The target was a bacterial protein containing a polymerase beta nucleotidyltransferase domain, with this sequence: MERADLQKFIDDYCAGRSEIVACCLFGSYAAGKQRKGSDVDVAFLLDASVPRSHYFDQRLLYHNDLARLLRLDIHPVIMNDAGEVLLEQILGKGVTIFNRDPQQLSRFRAIRLAMIAEFAPYRNRMEEVLFRKYKEDPVHG

The starting binder was a nanobody of 113 residues: QVQLVESGGGLVQPGRSLRLSCAASGYPLDLFSNAWYRQAPGKQRELVASIDPGGIIKYADSVKGRFTISRDNGKNTVYLQMNSLKPEDTAVYYCNVNRGRYWGQGTQVTVSS

In silico complex, binder last:
């Protein structure tokens, strides 16, 4: 499936679901480096009215729905509770393919990238400590 | 490619029934809003009935109580059961998916004595 067709179908899906503020493509499909069998990495920003207790079920719903729609392997992520490393990838190198509320997305991006930058010194120090404990470089995910 | 195929139209007498079908390929219908629209000669296309992914159904006032929209997810098909047909129901009926994004070719319904 071409990336343009993929974006069109995901946009169709998101447009009818008011809880979805924005959707970003990331990973190999965002970079145009996908191969047969590559997962489609898709990140969703949900509206603030969605309780955190619903995020797991929403992720599963999007997984099942998009797998049926696209007939591809899907890796859905909820941005609202994603970890710093994953968010850095999504917000830094991802491609926004659906955006219902540009102000809400822009605010989320600005806040979370600022938090990531503030935490980076602590993360780097933590990695230094872990590296000193091992003779080999650890495999980082 | 998304493809919608309508069937079930025809010529019938007033008071009779017809069932329209819209079979979809390339697009799971239950993930999107489904609707039937109709267009009579010289008139604008109007909404007849809709069903959204959550199962919320809406009808035009002119057909409420007489028409029923339904969906069979296993067959990926949306239906319009049309009972107590009137000459005013004469129109080309169109299947629509995703709020105007995809349209069928239309099927003629003619209600005449």
């Amino acid at each position: 499936m071409e990336r343009a067709d993929l974006q069109k179908f995901i946009d169709d899906y998101c447009a009818g679901r008011s809880e979805i503020v924005a959707c970003c493509l990331f990973g190999s499909y965002a970079a145009g480096k996908q191969r047969k069998g590559s997962d489609v990495d898709v990140a969703f920003l949900l509206d603030a009215s969605v309780p955190r207790s619903h995020y797991f079920d929403q992720r599963l719903l999007y997984h099942n729905d998009l797998a049926r729609l696209l007939r591809l392997d899907i890796h859905p992520v909820i941005m609202n509770d994603a970890g710093e490393v994953l968010l850095e990838q999504i917000l830094g190198k991802g491609v926004t393919i659906f955006n219902r509320d540009p102000q809400q997305l822009s605010r989320f991006r600005a806040i979370r990238l600022a938090m990531i930058a503030e935490f980076a010194p602590y993360r780097n120090r933590m990695e230094e400590v872990l590296f000193r404990k091992y003779k080999e470089d650890p495999v980082h995910g | 490619q998304v493809q919608l195929v309508e069937s079930g139209g025809g010529l019938v007498q007033p008071g009779r029934s017809l069932r329209l079908s819209c079979a979809a390929s390339g697009y799971p219908l239950d993930l999107f809003s489904n609707a039937w629209y109709r267009q009579a000669p010289g008139k604008q296309r109007e909404l007849v009935a809709s069903i959204d992914p959550g199962g919320i159904i809406k009808y035009a006032d002119s057909v409420k109580g007489r028409f029923t929209i339904s969906r069979d997810n296993g067959k990926n098909t949306v239906y319009l059961q049309m009972n107590s047909l009137k000459p005013e129901d004469t129109a080309v009926y169109y299947c629509n998916v995703n709020r105007g994004r995809y349209w069928g070719q239309g099927t003629q319904v003619t209600v005449s004595s």

The site on the target was mostly helical. It comprised a stretch from K8 to A15, the nearby loop residue R17, and a second stretch carrying D65, R68 and L69, followed by R71 in a loop. Residues are numbered sequentially along each chain, with no antibody numbering scheme. Nothing here was measured: the structures were predicted, and every outcome was inferred from them.

The nanobody met this site with two loops. In CDR1, Y27 lay against the target's F9, D12 and L69 and hydrogen-bonded to D12, while P28 rested on R68 and L69 and D30 formed a salt bridge with R68. The binder's L31 touched the target's D65 and made a backbone hydrogen bond to R17, and its F32 sat against D12, Y13 and L69. In CDR3, N98 and Y102 hydrogen-bonded to the target's D12, and R101 formed salt bridges with D11 and D12. Each variant was made by mutating the incumbent, the best design up to that point, and was ranked against it.

The first variant carried F32A in CDR1 and ranked far worse than the starting design. The phenylalanine had lain against the target's D12, Y13 and L69, and with alanine the binder could no longer be placed reliably. Cutting a ring back to a methyl group probably removed nonpolar surface that helped seat the loop.

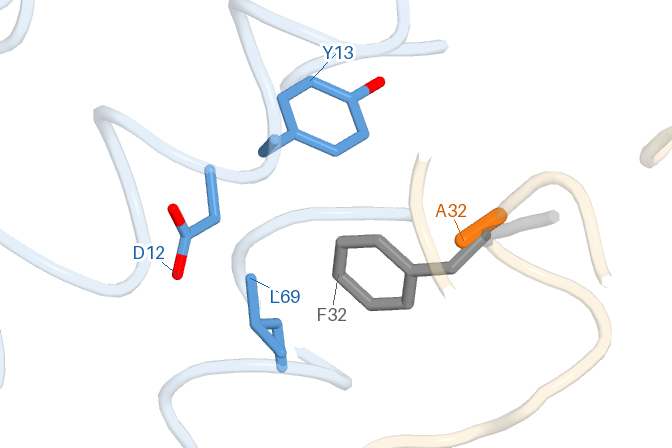
F32A is shown beside the target's D12, Y13 and L69, with the old side chain in gray, the new one in orange and target residues in blue. The close-ups each come from a single predicted structure, whose polar contacts are dashed; only those that persist from model to model count as bonds in the text.

F32Y, at the same position, also ranked far worse and gave no dependable model of the complex. Tyrosine keeps the ring and adds only a hydroxyl, which needs both room and a hydrogen-bonding partner. Together with the alanine result, this suggested that the space by the target's Y13 and L69 suited a ring with a nonpolar tip.

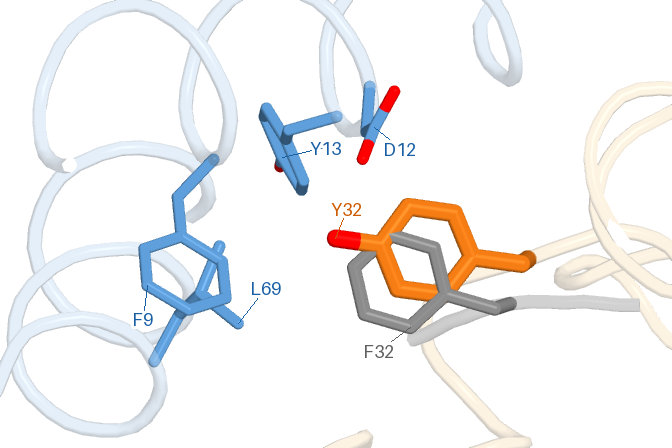
F32Y is shown with the target's F9, D12, Y13 and L69.

Combining S33V in CDR1 with R99N in CDR3 gave a variant that ranked better. Neither serine nor valine at position 33 made consistent contact with the target. R99 had only grazed the target's G16, and asparagine had no lasting contact at all. The contacts therefore did not explain the gain, and neither mutation could be credited alone. Both were carried forward in the new incumbent.

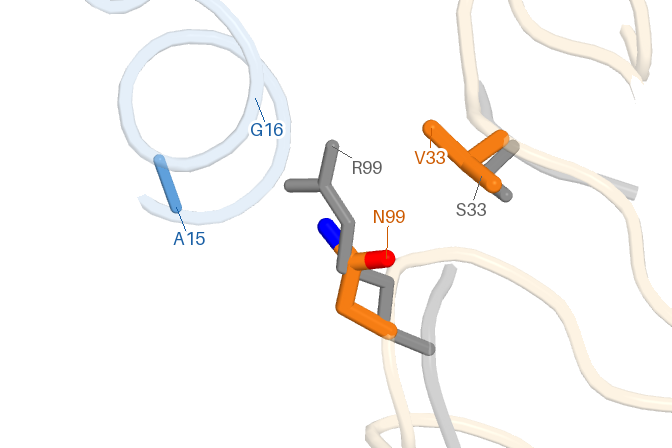
R99N and S33V are shown with the target's A15 and G16.

With Y27K in CDR1 and Y102N in CDR3, the design ranked far worse. Lysine still reached the target's F9, D12 and L69, exchanging the tyrosine's hydrogen bond to D12 for a salt bridge. Y102 had been lying against the target's K8 and D12 and hydrogen-bonding to both, whereas asparagine only brushed D12. Losing the broad faces of the aromatic rings may have outweighed the new charge pair, though this variant could not divide the cost between the mutations.

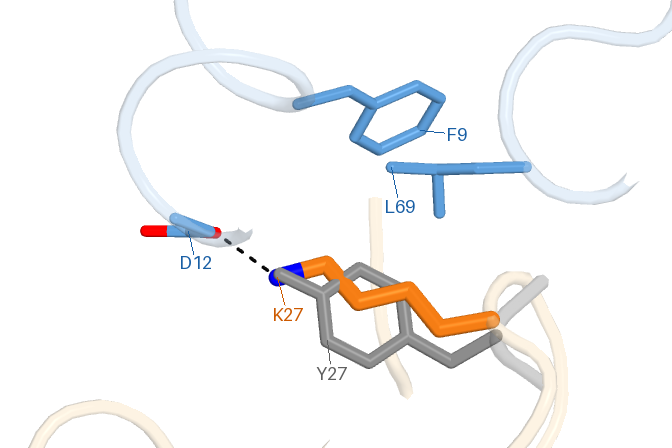
Y27K is shown with the target's F9, D12 and L69.

G26S, in CDR1, ranked better. Glycine had made no regular contact, and serine came lightly against the target's R71. Elsewhere, the binder's framework residue V2 gained a contact with the target's F9. Serine allows the backbone less freedom than glycine, so it may have steadied the start of the loop and helped V2 settle on that ring. The incumbent now carried G26S, S33V and R99N.

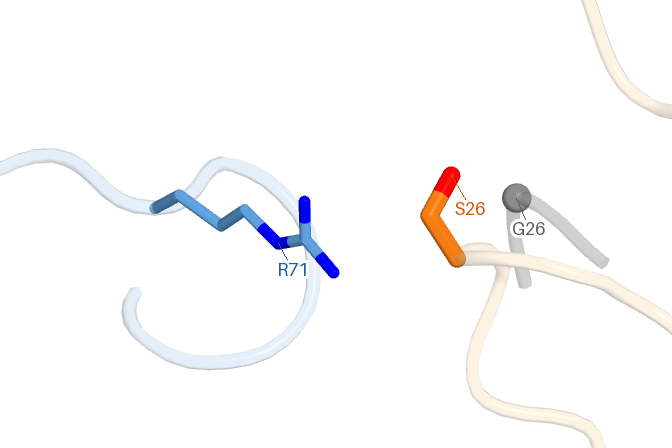
G26S is shown with the target's R71.

The next mutation was L31T in CDR1, and it ranked far worse. Leucine had rested against the target's D65 while making a backbone hydrogen bond to R17. With threonine, the prediction settled on no trustworthy arrangement. A backbone bond might seem indifferent to the side chain, but threonine is shorter, more polar and branched next to the backbone, and it may have failed to hold the loop in the same place.

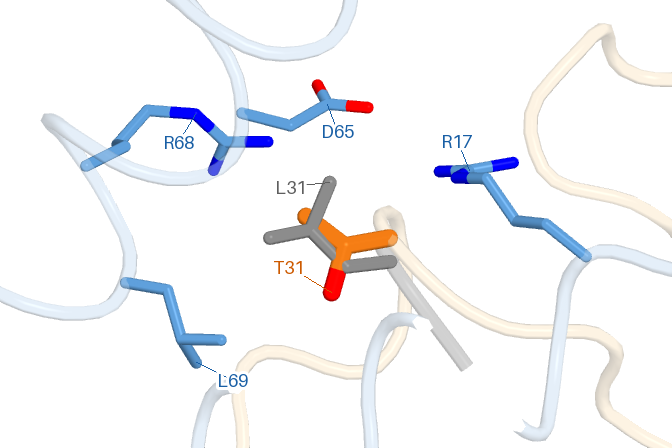
L31T is shown with the target's R17, D65, R68 and L69.

Introducing Y102E into CDR3 made the design rank worse. Tyrosine had lain against the target's K8 and D12 and hydrogen-bonded to D12. Glutamate formed a salt bridge with K8 but also put a negative charge close to D12, and the binder's R101 shifted its close packing from D12 to A15. Repulsion and the missing ring probably cost more than the salt bridge returned. A charge that complements one target residue has to suit its neighbours too.

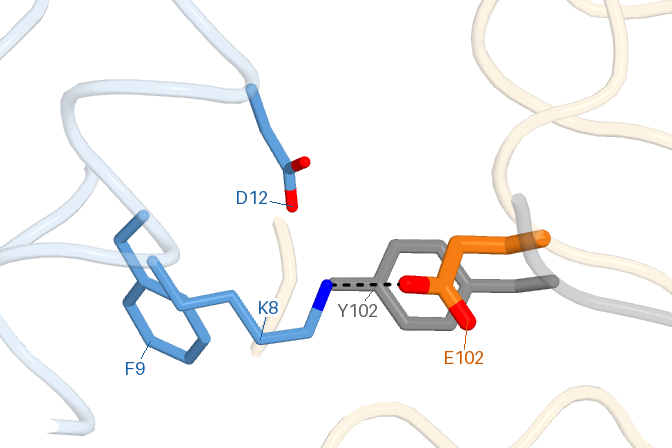
Y102E is shown with the target's K8, F9 and D12.

The variant with Y27S in CDR1 ranked worse. Serine kept only a faint touch on the target's F9 and L69, and the hydrogen bond to D12 disappeared. The binder's Q1 gained contacts with the target's K8 and F9, and its L31 with L69, while V2 lost F9. These adjustments apparently did not replace a ring that could cover nonpolar residues and also deliver a hydroxyl to D12.

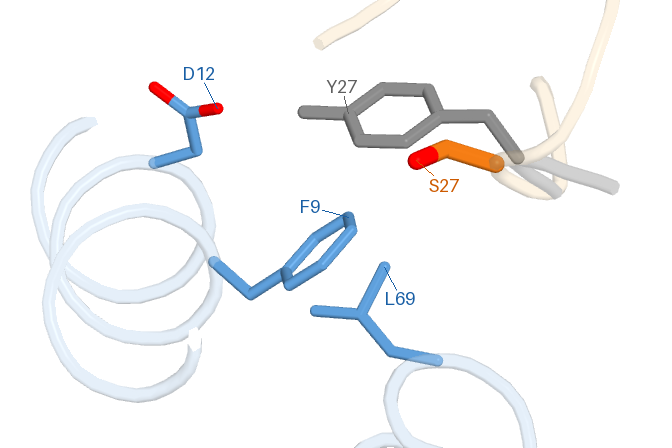
Y27S is shown with the target's F9, D12 and L69.

L31Q ranked far worse than the incumbent. In place of leucine's contact with the target's D65 and its backbone bond to R17, there was no credible docked structure to inspect. Glutamine is neither short nor branched beside the backbone, so those features of threonine could not account for both results. Both replacements were polar, which hinted that leucine's nonpolar character or particular shape mattered.

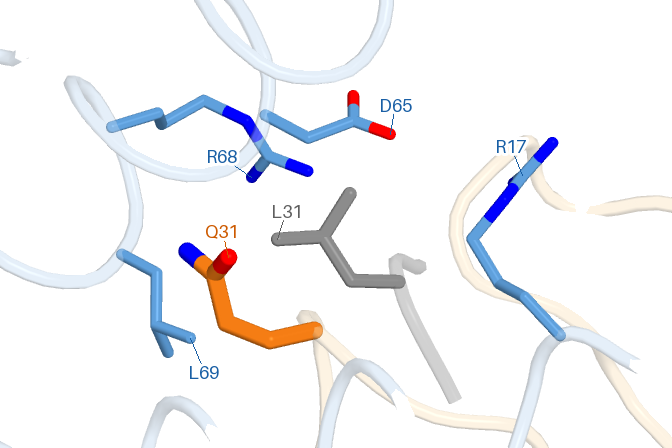
L31Q is shown with the target's R17, D65, R68 and L69.

A variant pairing S26Y in CDR1 with R101H in CDR3 ranked worse. Tyrosine made fuller contact with the target's R71 than serine had. Histidine, however, lost the arginine's salt bridges with D11 and D12 and only skimmed K8. The binder's N98 also moved its hydrogen bond from the backbone of D12 to the side chain. Histidine is shorter than arginine and mostly uncharged at neutral pH, so the lost salt bridges were a plausible cause, but the two mutations were not separated.

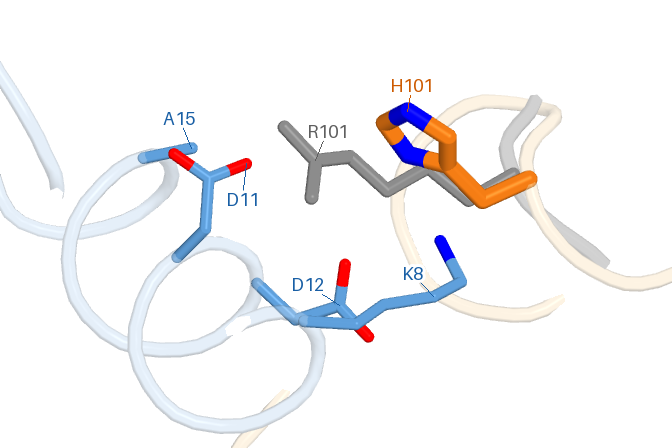
R101H is shown with the target's K8, D11, D12 and A15.

For R101Y, made alone, the ranking was far worse. Tyrosine lay against the target's K8 and hydrogen-bonded to it, giving up the salt bridges with D11 and D12. The binder's N98 also lost its bond to the D12 backbone. A neutral ring seemed a poor substitute for a positive group between neighbouring acids, even though it found a partner of its own.

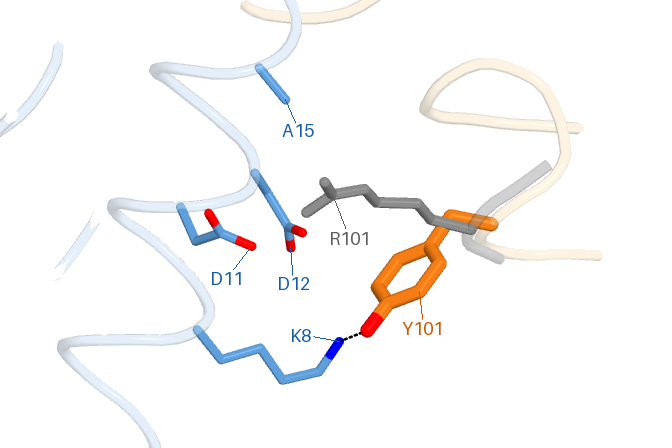
R101Y is shown with the target's K8, D11, D12 and A15.

L31F and F32A were then made together in CDR1, and the variant ranked far worse. In the incumbent, L31 engaged the target's R17 and D65, and F32 lay against D12 and L69. The double mutant could not be positioned with any certainty. A ring at position 31 did not make up for removing the one next door, but since F32A alone had already ranked far worse, little could be concluded about L31F itself.

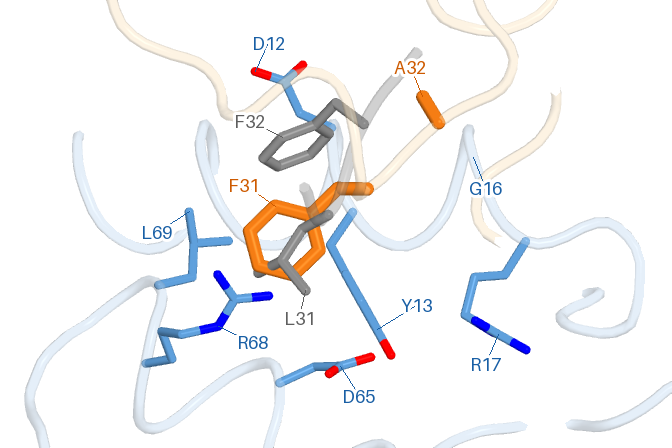
L31F and F32A are shown with the target's D12, Y13, G16, R17, D65, R68 and L69.

Tried with Y102 left in place, Y27K ranked far worse. Lysine again touched the target's F9 and L69 and formed a salt bridge with D12. The binder's L31 gained contact with L69, and V2 lost F9. This mutation was thus enough for a large drop without Y102N. Similar partners did not mean a similar fit, and a flexible, charged chain probably covered this nonpolar patch less well than a flat ring.

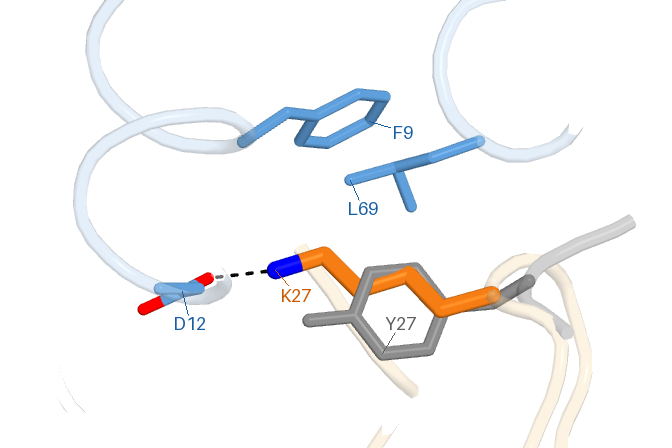
Y27K is shown with the target's F9, D12 and L69.

Placing Y27I and L31Y together in CDR1 produced a variant that ranked far worse. Its placement on the target was too uncertain to show what became of Y27's contacts with F9, D12 and L69, or of L31's with R17 and D65. Isoleucine cannot offer tyrosine's hydrogen bond, and tyrosine is bulkier than leucine, so either mutation or both could have been responsible.

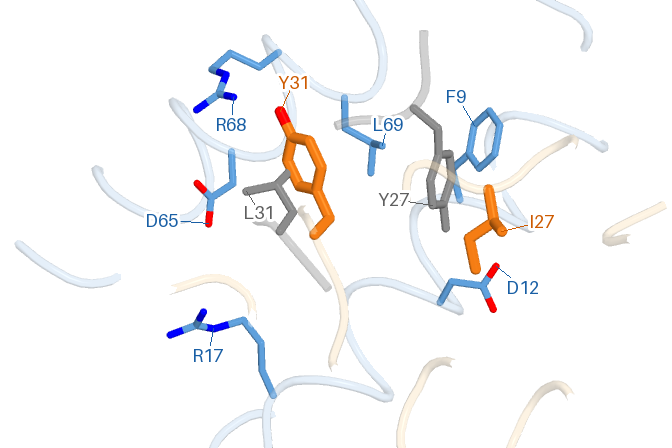
L31Y and Y27I are shown with the target's F9, D12, R17, D65, R68 and L69.

R101Q, in CDR3, ranked far worse. Glutamine made a hydrogen bond to the target's D12 but could not reproduce the salt bridges with D11 and D12. The binder's N98 lost its bond to the D12 backbone, and Y102 no longer lay against D12. N98 had lost that bond in every variant replacing R101, which suggested that arginine both matched the target's charge and helped hold its CDR3 neighbours in position.

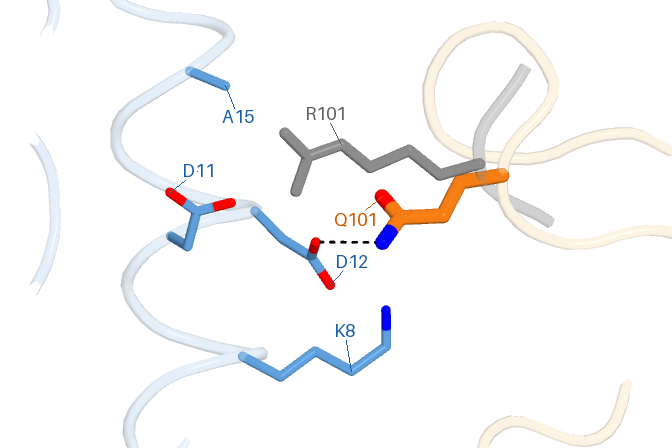
R101Q is shown with the target's K8, D11, D12 and A15.

The best design overall carried G26S, S33V and R99N. It ranked far better than the starting nanobody, and its interface was predicted with confidence. Its sequence was: QVQLVESGGGLVQPGRSLRLSCAASSYPLDLFVNAWYRQAPGKQRELVASIDPGGIIKYADSVKGRFTISRDNGKNTVYLQMNSLKPEDTAVYYCNVNNGRYWGQGTQVTVSS

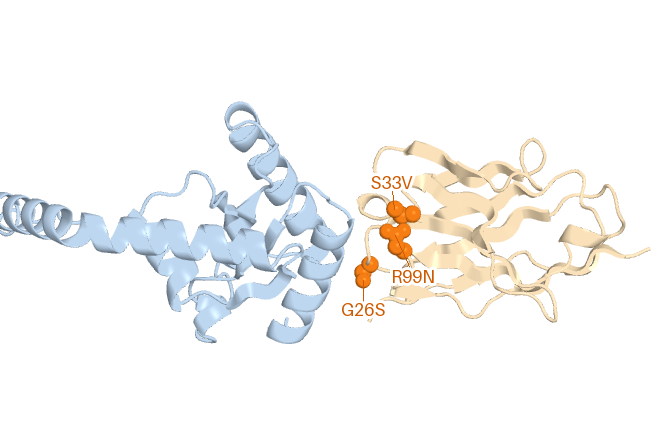
The whole final complex is shown with the target in pale blue, the binder in pale orange and the side chains that differ from the start as orange spheres.

For this target, the predictions favored a binder that surrounded D12 with hydrogen bonds and positive charge while covering the nonpolar F9 and L69. In CDR1, that meant tyrosine at 27 to do both the covering and the hydrogen bonding, leucine at 31 beside the target's R17 and D65, and phenylalanine at 32 against D12 and L69. In CDR3, it meant arginine at 101 for the target's D11 and D12, and tyrosine at 102 against K8 and D12. The binder's V2, P28, D30 and N98 completed the modelled interface, though none was mutated.

The predictions disfavored shrinking F32 or giving it a hydroxyl, putting polar residues at 31, removing the charge at 101, and trading the ring at 27 or 102 for a salt bridge, including one that brought an acid near D12. They favored keeping that core intact and changing its margins, with serine at 26 and, as a pair, valine at 33 and asparagine at 99.